The surface this binder covers, on a thioredoxin family protein from Microbacteriaceae, is an exposed β-strand flanked by loops that carry both hydrophobic and polar side chains. The 79-residue minibinder starts out with its third strand paired to that edge and its first helix resting alongside.

Target sequence: MKIEVLHIDDCPNWEAAGVRVKEALAELGDVSTVVDFRLLSTPDEAARTPFAGSPTISVDGEDLFPSEGRTSDLACRIYFTPDGLAGLPTVQQLIEAIEHHEH

Starting binder: GKLYLRTKVIKREDGKETPVTFDIPLDEKGQIFKVRFGGMKFDAELENLLLKALNEALESGKTVIETDNIRIDVEKEVN

Structure prediction before any mutation:
């Protein structure tokens, strides 16, 4: 399993996304999956990924939170969470999404 | 019509105002939005104010948040 945090320079939260993904992996008992950060600097780079705004979290090349928002535009992402609109998914959302992807 | 949050951000620096307007659609089953700031840096302070304004407008239909150098107006609309 390969996890990437896709991000751009103009948007916050990419480091925090990595921290939350690692917390979710730890809760699932996964200590071996590496989380990579991928900086996208051009629309062409974004177009070759499942990018849907920064940060996007991909697992094996697929957006962990699938949407109709895939874009080559270099933009920031806002997530719906149980606590309202936020710049990141919750750790619990990440646990559930990763667990669902694996199974 | 489709529901969305119409958002206007005004940043004031050195006596100049920089407006940015964008819409966030509400009809995508709640997972993902994108916000583009046209080359303007979107720092943590601006994000915190924007998220607060967006969440208040989701509940109440309209909000205005204003600091010394940032004004955010959000209105829930149908197009």
């Amino acid at each position: 399993m390969k996890i990437e945090v896709l991000h751009i320079d103009d948007c916050p939260n990419w480091e925090a996304a990595g921290v939350r993904v690692k917390e979710a992996l730890a809760e699932l008992g996964d200590v071996s999956t590496v989380v990579d950060f991928r900086l996208l600097s051009t629309p062409d780079e974004a177009a070759r990924t499942p990018f849907a705004g920064s940060p996007t979290i991909s697992v094996d090349g697929e957006d962990l939170f699938p949407s109709e928002g895939r874009t080559s535009d270099l933009a920031c992402r806002i997530y719906f969470t149980p606590d309202g609109l936020a710049g990141l998914p919750t750790v619990q959302q990440l646990i559930e999404a990763i667990e669902h992807h694996e199974h | 019509g489709k529901l969305y949050l119409r958002t206007k951000v005004i940043k004031r620096e050195d006596g100049k105002e920089t407006p940015v307007t964008f819409d966030i659609p509400l009809d995508e089953k709640g997972q993902i939005f994108k916000v583009r700031f046209g080359g303007m840096k979107f720092d943590a302070e601006l994000e915190n104010l924007l998220l607060k304004a967006l969440n208040e407008a989701l509940e109440s239909g309209k909000t205005v948040i204003e600091t010394d150098n940032i004004r955010i107006d959000v209105e829930k609309e149908v197009n």

All structures and outcomes here are computed predictions, and experiments might show something different. Each trial makes substitutions in the template, meaning the best binder so far.

The first trial combines G39D in a loop with E47K in the helix, and it underperforms the template in silico. Binder Gly39 only grazes target Asp10, while Glu47 hydrogen-bonds to target Asn13. The variant cannot be placed reliably, so repulsion from Asp10 and loss of that bond are only possible explanations.

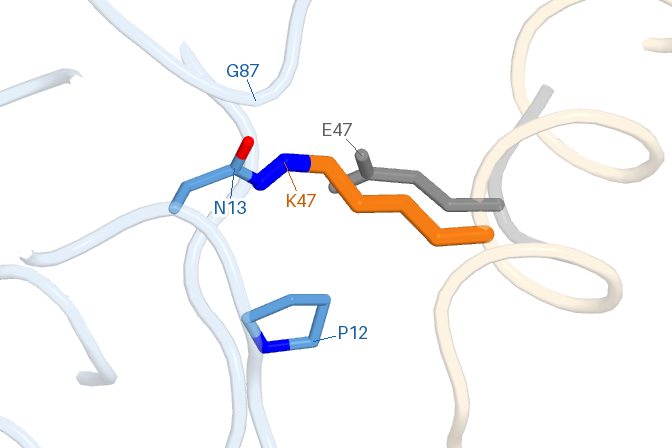
E47K near target Pro12, Asn13 and Gly87, with the old side chain gray, the new one orange and target residues blue. Here and below, any dashes link polar atoms that lie close in one sampled model; the text goes by what most predictions agree on, which may be fewer bonds.

R36Y with L51Q scores far below the template. The binder's loop residue Arg36 forms a salt bridge with target Asp73, and its helical Leu51 nestles against target Ile78, Leu85 and Ala86. Removing the charge or making that hydrophobic contact polar could each hurt, but the variant has no dependable pose to inspect.

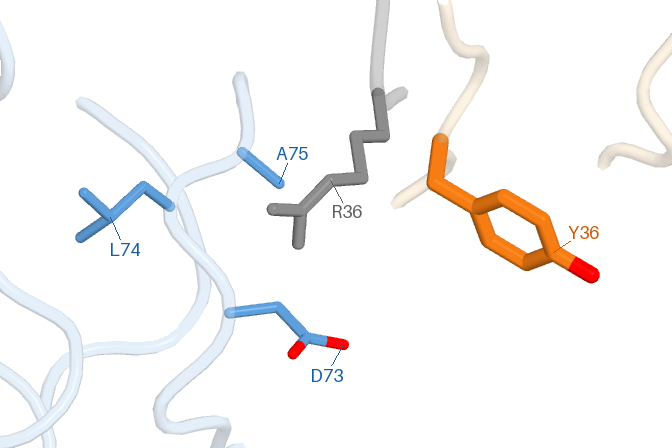
R36Y, laid onto the template's pose, beside target Asp73, Leu74 and Ala75.

Pairing I32W with E47R gives a design that underperforms. On the binder's third strand, Ile32 contacts target Phe65, Ser67 and Arg77; tryptophan keeps Arg77 but turns toward Ala52, Gly69 and Thr71. Binder Arg47 still bonds to target Asn13. Backbone hydrogen bonds to target Ile78 and Phe80 disappear, suggesting that the new contacts cannot make up for frayed strand pairing.

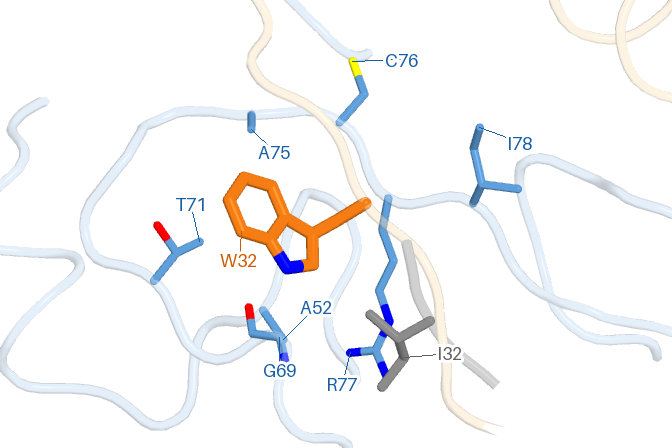
I32W, with the old binder laid onto the new pose, near target Ala52, Gly69, Thr71 and Arg77.

L58S scores level with the template, which stays. Leu58 in the binder's helix leans on target Leu85, whereas serine makes no lasting contact, so this interaction seems dispensable.

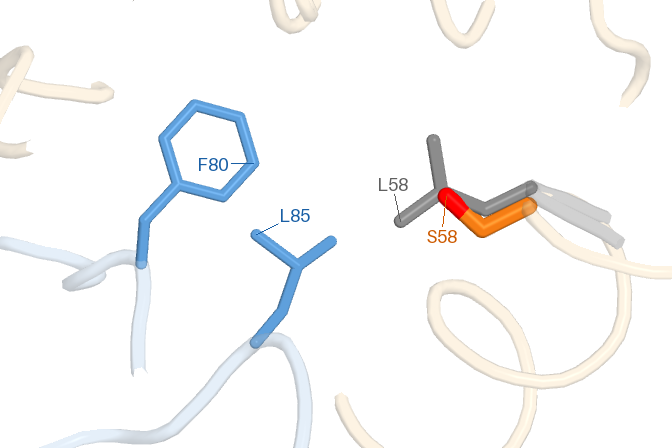
L58S beside target Phe80 and Leu85.

Together, V35A and L51Q underperform by a wide margin. Binder Val35 pairs its backbone with target Cys76 and, like Leu51, covers target Ile78. No reliable pose emerges, plausibly because both substitutions strip away hydrophobic cover. L51Q has now appeared in two large losses, though never alone.

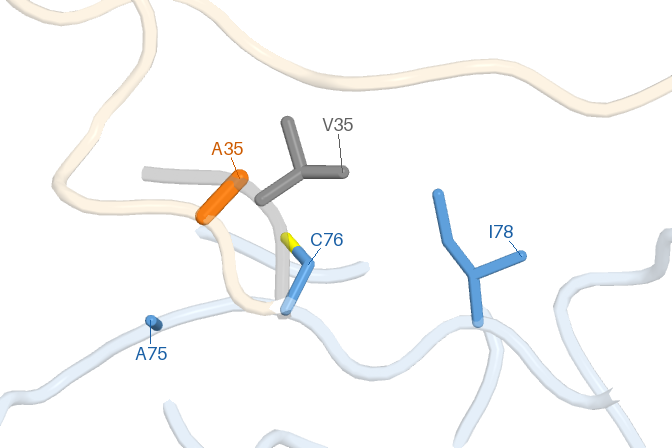
V35A next to target Ala75, Cys76 and Ile78.

L5M, in the binder's first strand, makes no appreciable difference and is not kept. Leucine only brushes target Leu85 and methionine finds no steady partner, as befits a peripheral position.

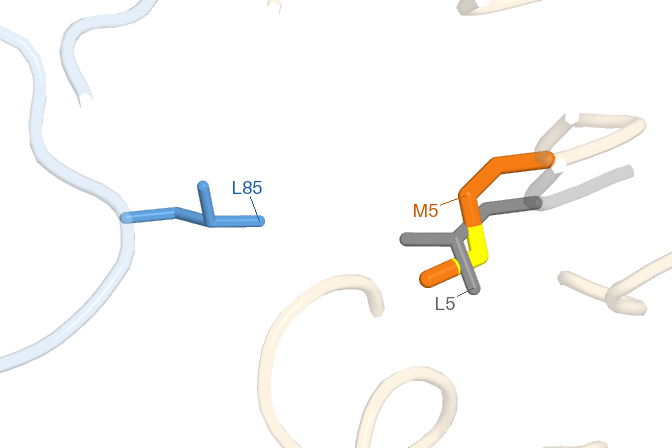
L5M near target Leu85.

L58V outperforms the template in silico and replaces it. The shorter valine merely skims target Leu85, where leucine rested against it. The contacts do not explain the gain.

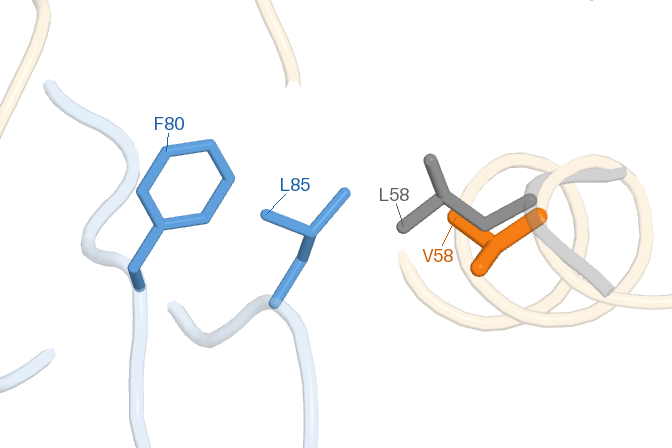
L58V beside target Phe80 and Leu85.

With L26A, the design scores below the new template. Leu26 reaches from a binder loop to target Phe80, and alanine loses that contact, probably leaving the aromatic ring less well covered.

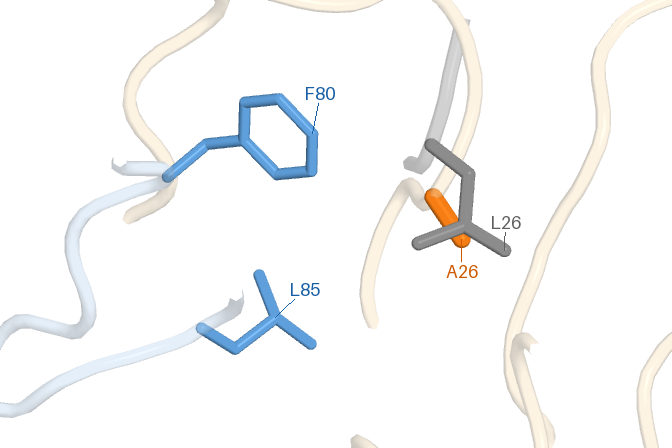
L26A near target Phe80 and Leu85.

The loop substitutions K41R and F42P together score far below the template. Binder Lys41 grazes target Asp10, while Phe42 bonds to the Asp10 backbone and touches target Pro12 and Cys76. In the variant the binder shifts, and both new residues lie by target Phe80. Backbone bonds to target Cys76 and Ile78 are lost, a likely reason for the drop.

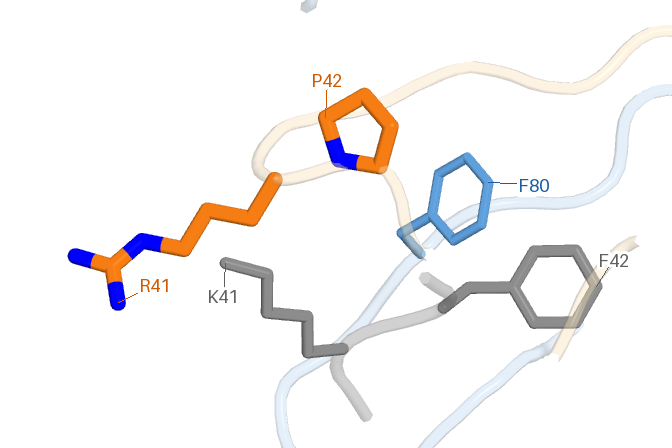
K41R and F42P, with the old binder laid onto the new pose, near target Phe80.

I32T and K34T, both on the pairing strand, outperform the template by a large margin and are carried forward. Binder Thr32 keeps isoleucine's contacts with target Phe65, Arg77 and Tyr79 and adds a hydrogen bond to Arg77. Where Lys34 lay against target Ala52, Gly69 and Thr71, Thr34 hydrogen-bonds to the backbones of Ala52 and Gly69. Threonine suits β-strands and offers a hydroxyl at short reach, which may explain the gain, though the credit cannot be divided between the two.

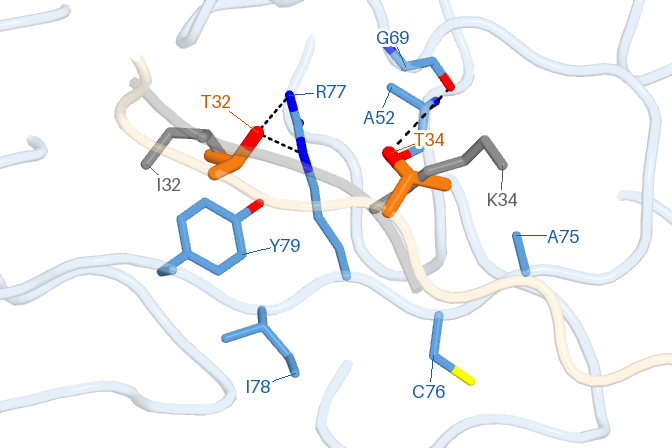
I32T and K34T among target Ala52, Gly69, Arg77 and Tyr79.

R36H scores about even with the template and is set aside. Binder Arg36 hydrogen-bonds to target Thr71 and forms a salt bridge with Asp73; histidine simply rests against both and Ala75. The charge pair appears to be optional.

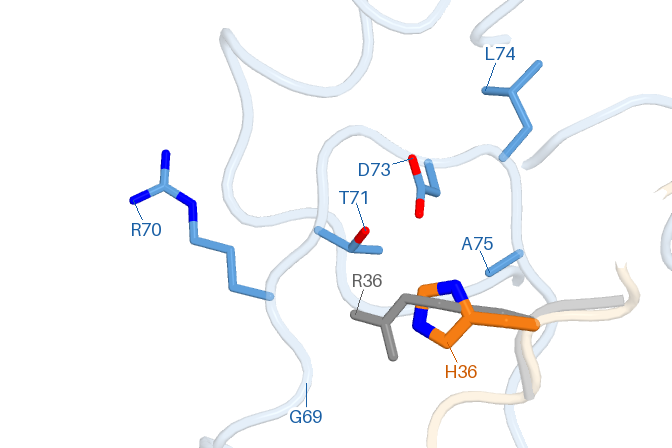
R36H near target Thr71, Asp73 and Ala75.

Shortening a helix side chain with E47D leaves performance unchanged, so the binder keeps Glu47. Either acid touches target Pro12 and hydrogen-bonds to Asn13, which probably accounts for the tie.

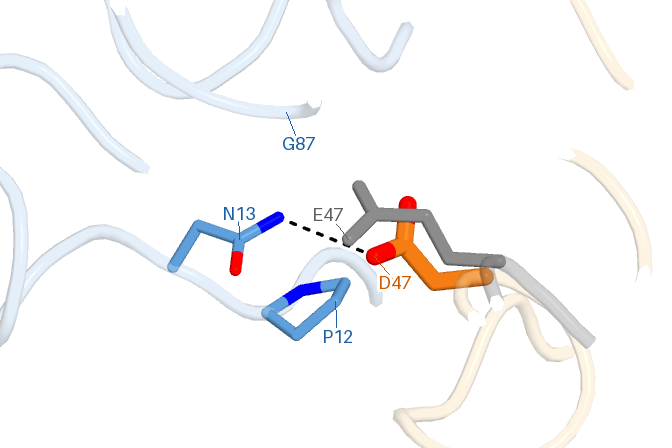
E47D beside target Pro12, Asn13 and Gly87.

F33Y performs on a par with the template and is not adopted. Both versions of this binder strand residue pair with the backbone of target Ile78 and contact Phe80, and the added hydroxyl gains no evident partner.

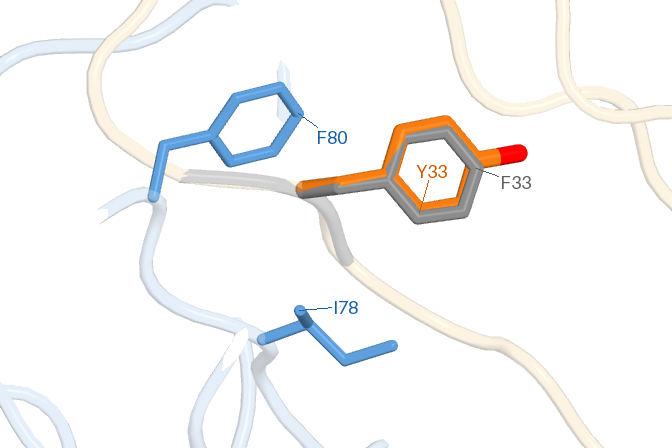
F33Y next to target Ile78 and Phe80.

The combination of T34N and F42E underperforms badly. Binder Asn34 bonds to the backbones of target Gly53 and Gly69, but gives up threonine's bond to Ala52 and its close packing. Binder Glu42 retains the backbone bond to target Asp10 while bringing a negative charge near that acid. Either change could be responsible.

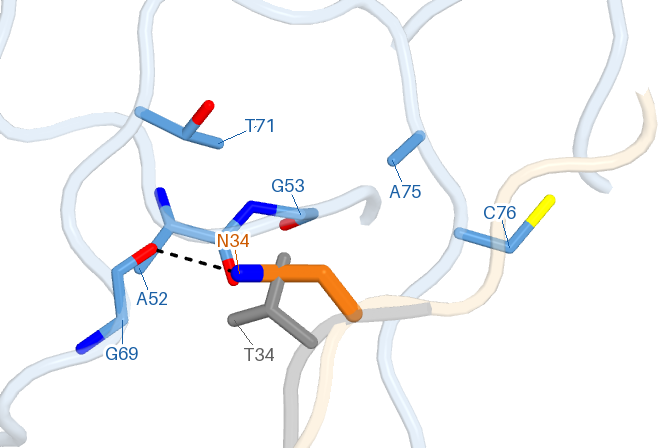
T34N among target Ala52, Gly53 and Gly69.

R36Q roughly matches the template, which is retained. Glutamine only skims the target loop from Thr71 to Ala75, again suggesting that binder Arg36's hydrogen bond and salt bridge add little to predicted binding.

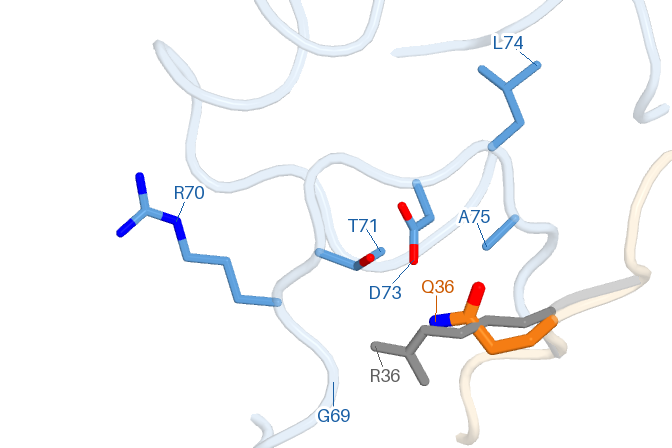
R36Q near target Thr71, Asp73, Leu74 and Ala75.

T34F scores far below the template. The ring contacts target Ala52, Gly69, Thr71 and Ala75, but cannot make threonine's hydrogen bonds to the target backbone. This single substitution shows that binder position 34 matters, probably because a compact polar group fits better than hydrophobic bulk.

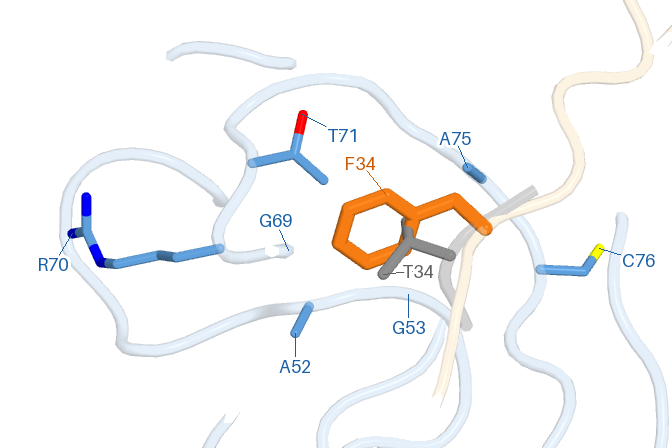
T34F among target Ala52, Gly69, Thr71 and Ala75.

F42P on its own scores above the template and is kept. Proline has no backbone NH, and binder position 42 loses its bond to target Asp10, but it still touches target Cys76 and now Ile8. Binder Ala44 takes over backbone bonding to Asp10, and Glu47 gains contact with Cys76, so proline may hold the loop in a useful shape. Its earlier loss came with K41R and before the threonines, and either difference could matter.

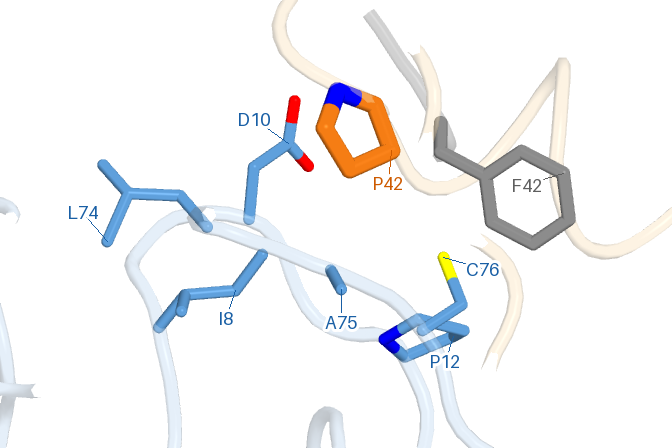
F42P beside target Ile8, Asp10, Pro12 and Cys76.

The best design carries I32T, K34T, F42P and L58V, and it far outperforms the starting binder in silico, with a confidently predicted interface.

Final binder: GKLYLRTKVIKREDGKETPVTFDIPLDEKGQTFTVRFGGMKPDAELENLLLKALNEAVESGKTVIETDNIRIDVEKEVN

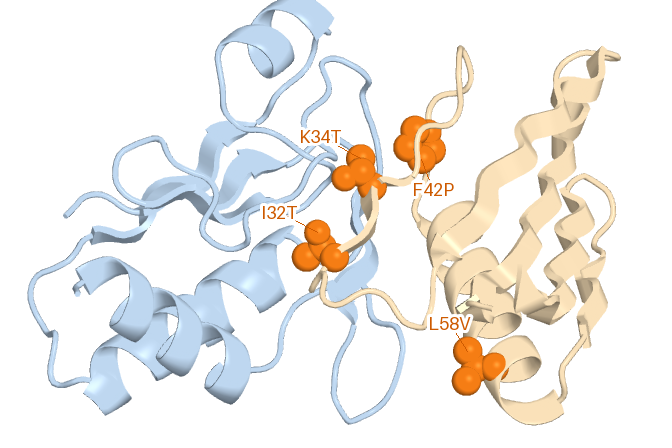
The final complex, with the target pale blue, the binder pale orange and side chains that differ from the start as orange spheres.

Against this target, the predictions favor an intact strand pairing, with the backbones of binder Gln31, Phe33 and Val35 bonded to target Phe80, Ile78 and Cys76. Between them, they favor threonine at binder positions 32 and 34, hydrogen-bonding to target Arg77 and to the backbones of Ala52 and Gly69. Hydrophobic binder residues, including Leu26, Val35, Leu51 and an aromatic at 33, cover the patch formed by target Ile78, Phe80 and Leu85. In this setting, proline is preferred at binder position 42 and valine at 58, while 47 accepts either acid and 36 tolerates histidine or glutamine.

The predictions argue most directly against a bulky ring at binder position 34 and against trimming Leu26. On the weaker evidence of paired substitutions, they also discourage tryptophan at 32, alanine at 35, a polar residue at 51, a positive charge at 47, and new acids at 39 or 42 near target Asp10.